The binder covers a largely nonpolar surface of a PaaI family thioesterase, where loops near the N terminus, including a proline-rich one, meet a helical phenylalanine and a patch of valines and proline. The binder is a 94-residue helical miniprotein that starts with helix 1 lying across this surface. All structures here, and every gain, loss or lack of change, are computed estimates rather than measurements.

Target sequence: MPGTTLMNGFEFVTGLSQGTLPRPPMADLLPFTLLPPDEGHVELLARPEARFLNMMNTVHGGWIMTMLDTAMSLAAQTTLASGEVCPSQETSAKFVRPISADCGELRITGKVISRGRTVITLDGRIENPQGKLYAHGTSTCLIVRPGT

Starting binder sequence: GLEEVERISQAYVMMVRMEGYHLIAQNKGRLSPEQIEELNAIIDDYVQQMNDSFEEFLEAAKYGDPAELAEELYARLRELLDEARAASIELVNQ

The two are predicted to dock like this:
Amino acid sequence: MPGTTLMNGFEFVTGLSQGTLPRPPMADLLPFTLLPPDEGHVELLARPEARFLNMMNTVHGGWIMTMLDTAMSLAAQTTLASGEVCPSQETSAKFVRPISADCGELRITGKVISRGRTVITLDGRIENPQGKLYAHGTSTCLIVRPGT
Amino acid sequence: GLEEVERISQAYVMMVRMEGYHLIAQNKGRLSPEQIEELNAIIDDYVQQMNDSFEEFLEAAKYGDPAELAEELYARLRELLDEARAASIELVNQ
Repeated sequence: MPGTTLMNGFEFVTGLSQGTLPRPPMADLLPFTLLPPDEGHVELLARPEARFLNMMNTVHGGWIMTMLDTAMSLAAQTTLASGEVCPSQETSAKFVRPISADCGELRITGKVISRGRTVITLDGRIENPQGKLYAHGTSTCLIVRPGT
Repeated sequence: GLEEVERISQAYVMMVRMEGYHLIAQNKGRLSPEQIEELNAIIDDYVQQMNDSFEEFLEAAKYGDPAELAEELYARLRELLDEARAASIELVNQ
């Protein structure tokens, strides 16, 4: 029997993390593992691939921006009601330390800092397992509701 | 089961909306109000087609093999998502 309630944002992100829902094509190009989310908080695990490293074996900024934006956007999504989406309006990042091949697995965190009626603000971080910070960023998104 | 098929169908609808509104946000300053209305119409049209496809699946599943029909539905939903992307990008690049 089909379900009678529309899936909310937390259920959507949870389904992505469990592999039971289709993932956006961007995830195929930049692989990461999405950990089980908490409301307003998402973690990705990723190892930079050789194709994203420059000649000095450090990751280029496009990878960093994409990982931060993905984690922050998904964190916002976990707070949304059924049918709501939250397109990002602005995303910015600071590159704190170069990321090299010997950094191993990195943890990218997205966190809702505040949620108003129409605006969500977010923080993102890229860290190694010991908590060393490599990059951080912020984002703002606007909530779009169904039927509006 | 049918609940899983519904959840997957809902995910495709959410992706059309997420991508469509993201594209509007990224191009808002350069699009006319008429172009924004056309983008919204594209989003609404493809969401409706996805919902219609799911309803057709529900009816067909009463009499056919649900697993095979679900795979046909997923292929159709993927096709609709690709078409929505193409139509939206084409409009923005005019």

Each variant is made from the parent, meaning the best design so far, and is compared with it. Residues belong to the binder unless marked as the target's.

## Variant 1

What happens when helix 1 takes Met14 to Phe and Glu19 to Gln?

Result: The modelled interface deteriorates. Phe14 keeps methionine's contact with target Phe12 and adds target Gly9 and Gln77, while Gln19 loses a faint touch on target Pro25. Despite other gains, Ile8 and Ala11 come off target Pro22, suggesting that the rigid ring changes how the helix sits.

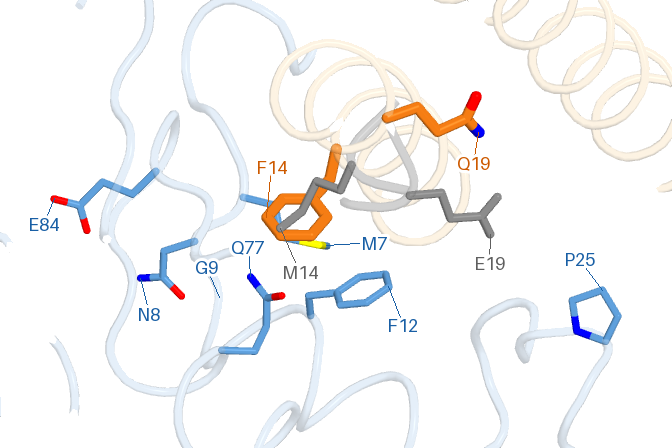
Met14 to Phe and Glu19 to Gln near target Phe12, Pro25 and Gln77, with old side chains gray, new ones orange and target residues blue. The close-ups each come from a single predicted structure, whose polar contacts are dashed; the description keeps to bonds found in a majority of the models.

## Variant 2

How does the design respond to Leu2 to Ile and His22 to Ile, both in helix 1?

Result: It is far inferior by the score, and no reliable binding pose emerges. In the parent, Leu2 makes no lasting contact and His22 grazes target Pro87 and Ser88. Isoleucine cannot offer that serine a polar partner, which may contribute.

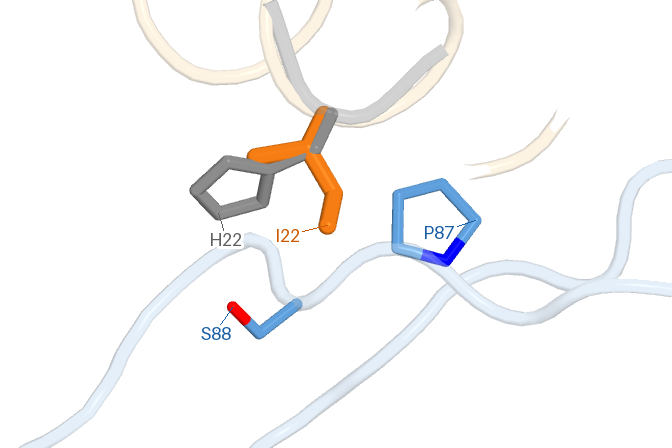
His22 to Ile, overlaid on the parent's pose, beside target Pro87 and Ser88.

## Variant 3

What follows from Tyr21 to Phe and Ala25 to Ile, late in helix 1?

Result: The modelled interface deteriorates sharply, leaving the binder's placement uncertain. The parent's Tyr21 rests on target Pro87 and Val144, and Ala25 just reaches target Pro87, Ser88 and Gln89. Either the missing hydroxyl or crowding by the branched isoleucine could be responsible.

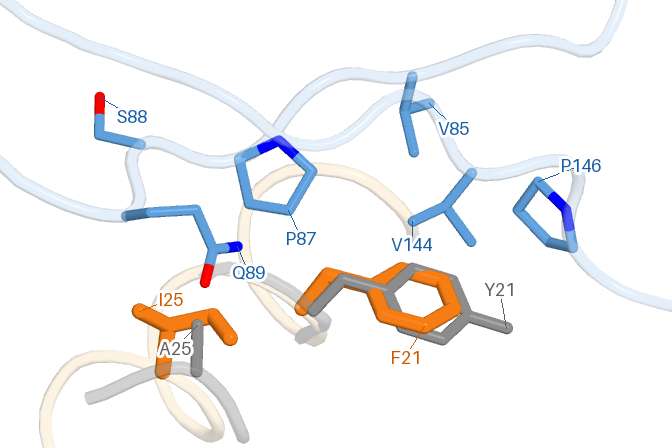
Tyr21 to Phe and Ala25 to Ile with target Pro87, Ser88, Gln89 and Val144.

## Variant 4

Do Arg7 to His and Gln10 to Leu, early in helix 1, help or hurt?

Result: This variant is much inferior by the score and cannot be placed with confidence. In the parent, Arg7 brushes target Met7, Glu11 and Leu21, while Gln10 lies against target Leu6 and Met7. Leucine looks a natural match for those greasy side chains, but the loop's backbone may favor a polar neighbor.

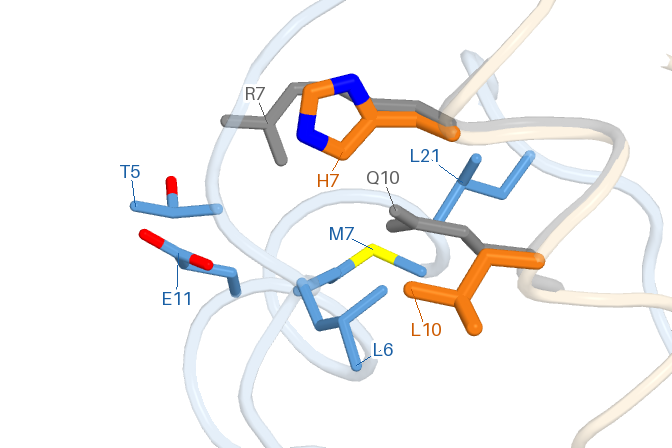
Arg7 to His and Gln10 to Leu, overlaid on the parent's pose, near target Leu6, Met7, Glu11 and Leu21.

## Variant 5

What comes of the adjacent mutations Arg7 to Lys and Ile8 to Glu?

Result: The modelled interface deteriorates greatly, with no dependable pose. The parent's Ile8 covers target Pro22, a nonpolar ring that is probably a poor partner for a carboxylate. Shortening Arg7, which lightly touches target Glu11, may add to the cost.

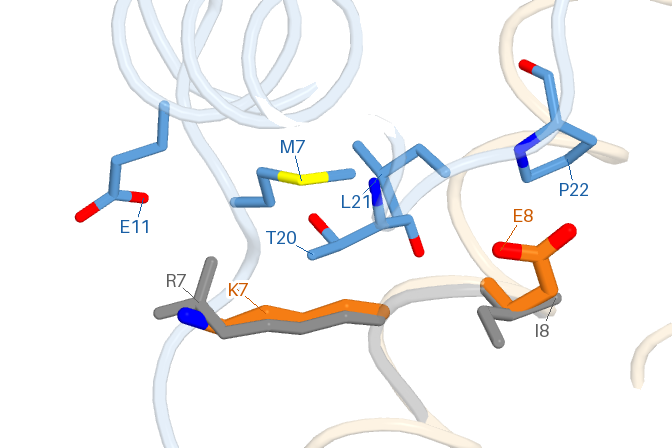
Arg7 to Lys and Ile8 to Glu, overlaid on the parent's pose, near target Glu11, Leu21 and Pro22.

## Variant 6

How do Tyr12 to Gln and Met14 to Tyr fare in the middle of helix 1?

Result: The pair is inferior by the score. Tyr14 lies along target Met7, Asn8, Gly9 and Phe12 and hydrogen bonds to target Gln77. However, the binder shifts: Gln12 retains little of tyrosine's contact with target Pro22, and Ile8 and Ala11 lose theirs. As in variant 1, new contacts seem not to repay uncovering that proline.

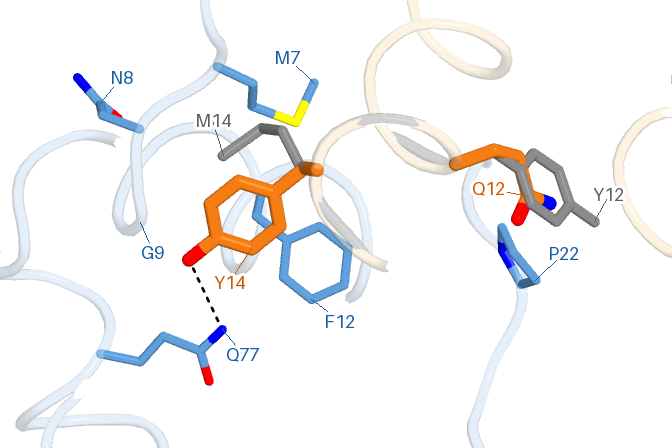
Tyr12 to Gln and Met14 to Tyr near target Phe12, Pro22 and Gln77, with the parent overlaid on the new pose.

## Variant 7

What is the effect of Glu3 to Phe and Met14 to Trp in helix 1?

Result: The modelled interface deteriorates severely, and the pose is uncertain. Glu3 has no stable target contact in the parent, so suspicion falls on the bulky tryptophan, which may not fit where flexible methionine meets target Phe12. The starting design remains the parent.

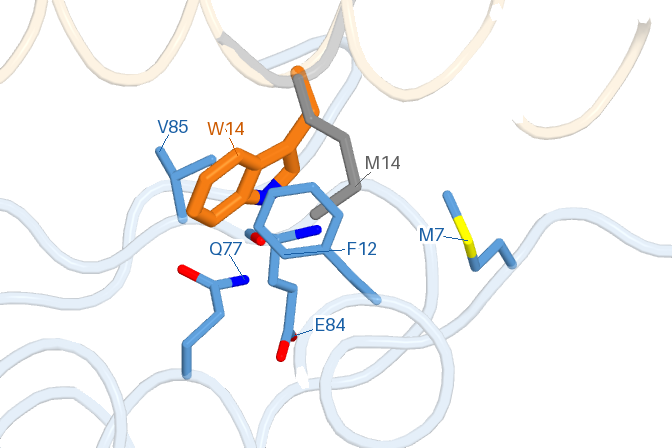
Met14 to Trp, overlaid on the parent's pose, near target Phe12, Gln77 and Val85.

## Variant 8

Where do Arg17 to Tyr in helix 1 and Leu58 to Lys in helix 2 lead?

Result: The modelled interface improves, and both mutations carry forward. Arginine's hydrogen bond to the backbone of target Gly83 gives way to tyrosine packing against target Leu6 and Pro146. Val13 also reaches target Leu6, Met18 meets target Gln77, and Gln10 bonds to the backbone of target Thr5. Position 58 stays off the interface, so a ring against nonpolar partners is the likelier explanation.

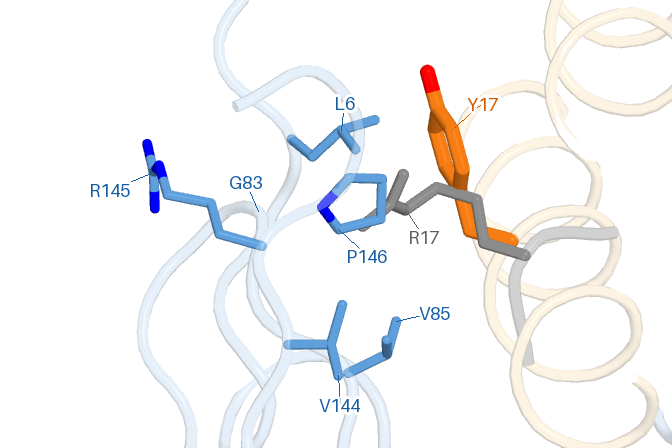
Arg17 to Tyr with target Leu6, Gly83 and Pro146.

## Variant 9

What do Glu6 to Asn and Gln10 to Ser, a helical turn apart, do?

Result: The variant is superior by the score and becomes the parent. Where Glu6 only skimmed target Thr4, Asn6 nestles against target Thr4 and Thr5 and takes over Gln10's hydrogen bond to the latter's backbone. Ser10 still touches target Leu6. Arg7 gains a hydrogen bond to target Thr20, and Asn51 one to the backbone of target Thr4. Shorter polar side chains may let the target's N-terminal loop settle closer.

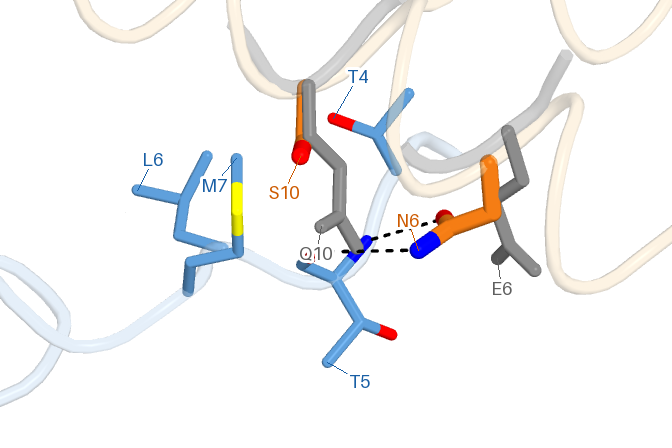
Glu6 to Asn and Gln10 to Ser along target Thr4, Thr5 and Leu6.

## Variant 10

How does Ser53 to Ala in helix 2, with Arg85 to Glu in helix 3, compare?

Result: The modelled interface improves, making this the new parent. Position 53 has no steady contact either way, and Glu85 touches target Pro25 less than arginine did. Elsewhere Ser10 gains target Thr4, Met15 gains target Phe12, and Arg78 bonds to the backbone of target Arg23, although Ala25 leaves target Pro87. The mutated residues' own contacts do not explain the gain, which may be indirect.

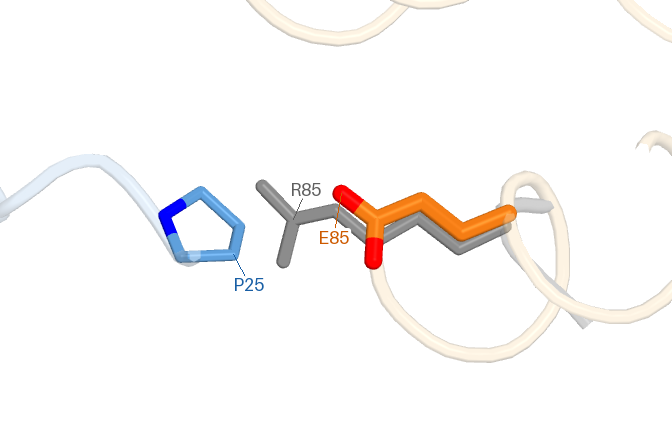
Arg85 to Glu beside target Pro25.

## Variant 11

What happens with Glu4 to His and Tyr17 to Ala in helix 1?

Result: By the score, the design is inferior. Ala17 hardly reaches target Pro146, on which the tyrosine rested, and His4 loses a marginal contact with target Thr20. Ile8 picks up target Leu21, but that apparently cannot replace the ring's broad surface.

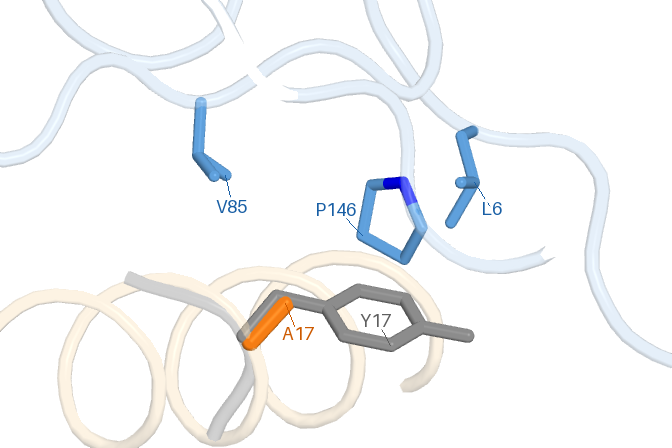
Tyr17 to Ala near target Leu6, Val85 and Pro146.

## Variant 12

What if Ser10 to Lys is paired with the reversion Glu85 to Arg?

Result: The modelled interface deteriorates steeply. The binder adopts a different pose in which neither new side chain holds the target. Ser10 had fitted against target Thr4 and Leu6, a spot plausibly too tight for a long, charged lysine.

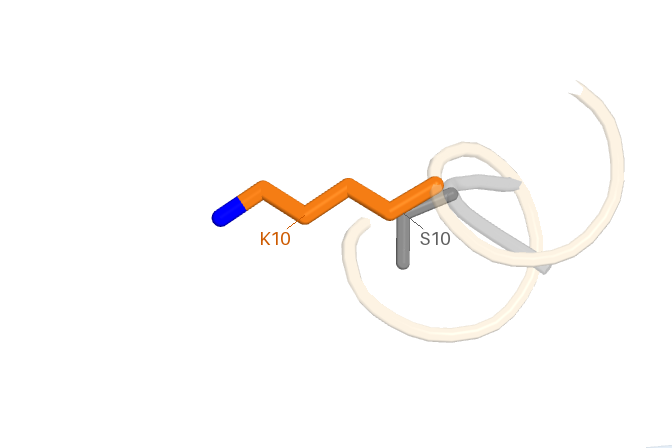
Ser10 to Lys, with the parent overlaid on the new pose and no target residue near enough to draw.

## Variant 13

How does helix 1 take Tyr12 to Arg and Met14 to Ala?

Result: The variant proves far inferior by the score, with no trustworthy pose. In the parent, Tyr12 lies on target Pro22 and Met14 on target Phe12. Adding charge at one site and trimming the other to a methyl group probably strips away central nonpolar packing.

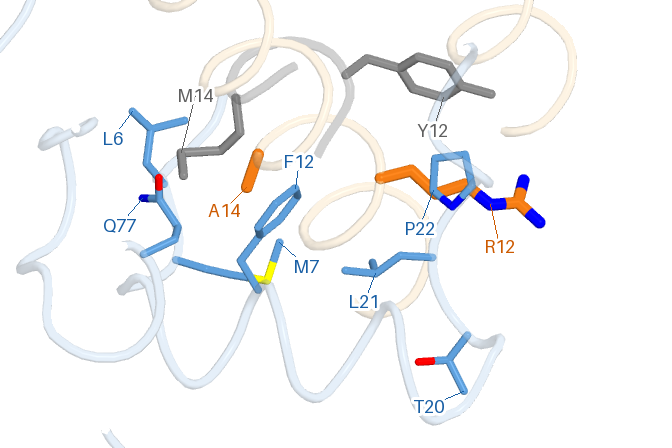
Tyr12 to Arg and Met14 to Ala, overlaid on the parent's pose, near target Phe12 and Pro22.

## Variant 14

What do Tyr17 to Phe in helix 1 and Asn51 to Trp in helix 2 bring?

Result: A large deterioration of the modelled interface follows, and the binder's position is unresolved. The parent's Asn51 touches target Gly3 and hydrogen bonds to both backbone and side chain of target Thr4, an arrangement tryptophan is unlikely to reproduce. Phe17 keeps a ring for target Pro146, though losing the hydroxyl could also matter.

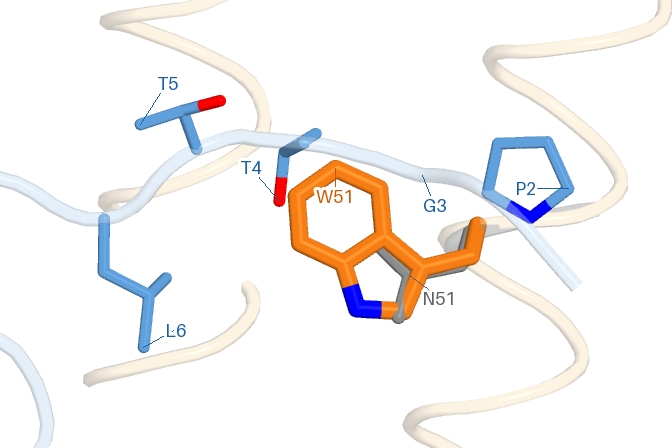
Asn51 to Trp, overlaid on the parent's pose, near target Gly3, Thr4 and Thr5.

## Variant 15

How do two lysines fare, from Arg7 to Lys and Ser10 to Lys?

Result: The design is greatly inferior by the score. Lys7 lacks arginine's hydrogen bond to target Thr20 and only grazes target Met7 and Leu21. Lys10 keeps target Leu6 but loses target Thr4. The binder shifts and Asn6 lets go of target Thr4 and Thr5, again suggesting that this loop accommodates lysine poorly.

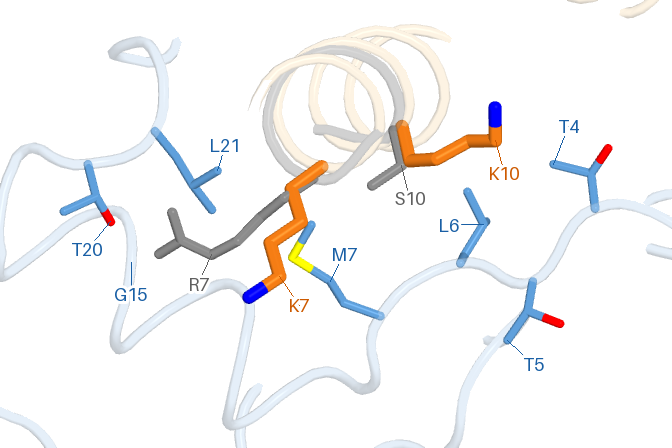
Arg7 to Lys and Ser10 to Lys with target Thr4, Leu6, Met7 and Thr20.

## Variant 16

What is the outcome of Glu4 to Phe in helix 1 with Glu85 to Arg in helix 3?

Result: The modelled interface deteriorates heavily, and no convincing pose is found. In the parent, Glu4 and Glu85 make only glancing contact with target Thr20 and Pro25, respectively, so packing does not explain the drop. Losing two negative charges might play a part.

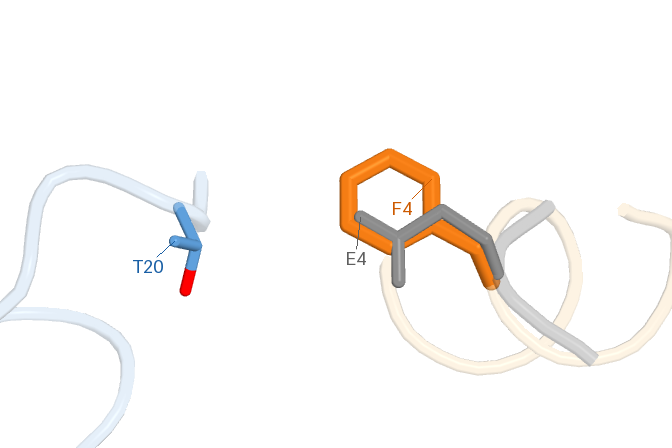
Glu4 to Phe, overlaid on the parent's pose, beside target Thr20.

## Variant 17

Do Val13 to Ile in helix 1 and Leu81 to Asn in helix 3 help or hurt?

Result: They leave the design inferior by the score. Ile13 keeps target Leu6 and adds target Thr4, but Asn6 and Ser10 lose their packing on that threonine, and Met15 leaves target Phe12. Polar Asn81 gives up leucine's contact with target Pro25. Crowding at the first site or lost cover at the second could account for this.

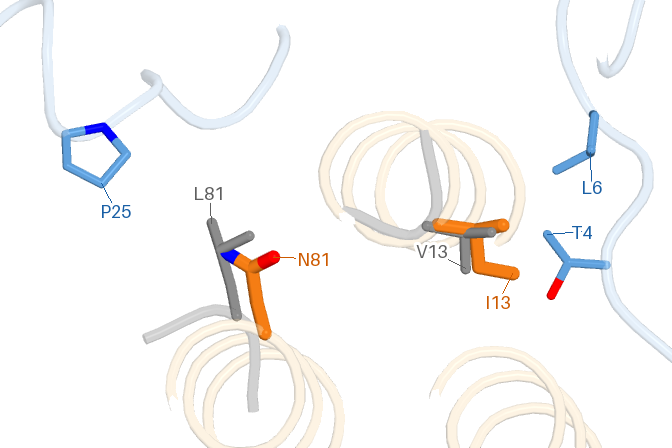
Val13 to Ile and Leu81 to Asn with target Thr4, Leu6 and Pro25.

## Variant 18

What follows from Asn51 to Tyr in helix 2 and Glu85 to Val in helix 3?

Result: The modelled interface deteriorates. Tyr51 reaches target Pro2 but forfeits asparagine's hydrogen bonds to target Thr4, and Glu55 loses its bond to the backbone of target Gly3. Val85 makes no lasting contact. As in variant 14, a large ring seems a poor substitute for the small amide.

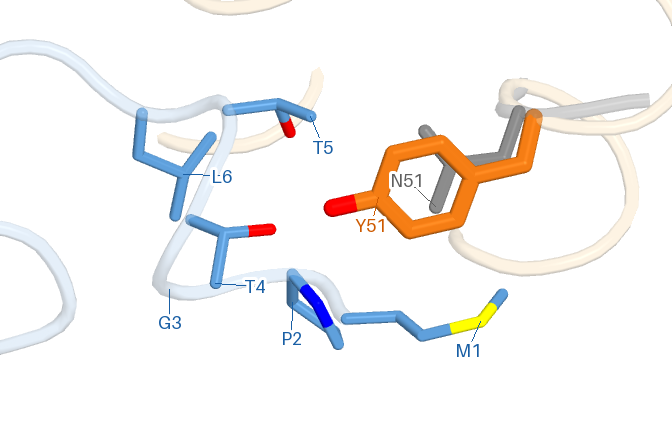
Asn51 to Tyr near target Pro2, Gly3 and Thr4.

## The design and its target

The best design is variant 10, far superior to the start by the score and with a confidently predicted interface. It carries Glu6 to Asn, Gln10 to Ser, Arg17 to Tyr, Ser53 to Ala, Leu58 to Lys and Arg85 to Glu.

Final binder sequence: GLEEVNRISSAYVMMVYMEGYHLIAQNKGRLSPEQIEELNAIIDDYVQQMNDAFEEFKEAAKYGDPAELAEELYARLRELLDEAEAASIELVNQ

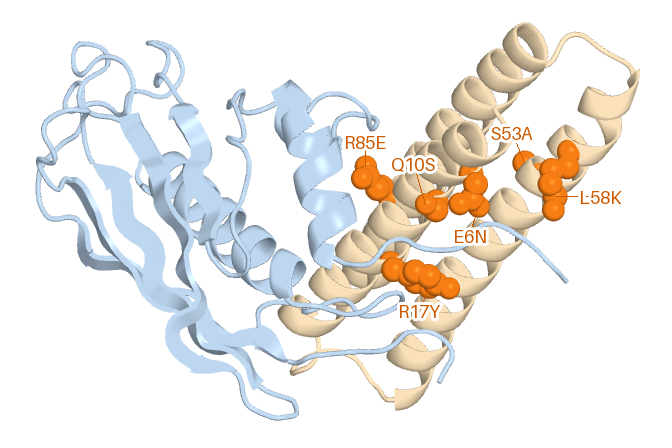
The whole final complex, with the target pale blue, the binder pale orange and side chains that differ from the start as orange spheres.

Because the mutations come in pairs, preferences at single positions are inferences. The predictions favor a nonpolar face on helix 1, with Ile8, Ala11, Tyr12 and Met15 around target Pro22, and flexible methionines at 14, 15 and 18 against target Phe12. Tyrosines at 17 and 21 cover target Pro146, the latter also reaching target Val85, Pro87 and Val144. From helix 3, Leu81 extends this cover to target Pro25.

Around that core, the predictions favor compact polar residues along the target's N-terminal loop: Asn6, Ser10 and Asn51. Longer side chains supply further hydrogen bonds, from Glu55 to target Gly3, Arg7 to target Thr20 and Arg78 to target Arg23. Glutamate appears preferable at 85, despite making little contact.

The predictions disfavor aromatic rings or alanine at 14, leucine or lysine at 10, bulky rings at 51, alanine at 17, replacing Arg7, and charged or amide side chains at 8, 12 and 81, where the binder covers the target's prolines.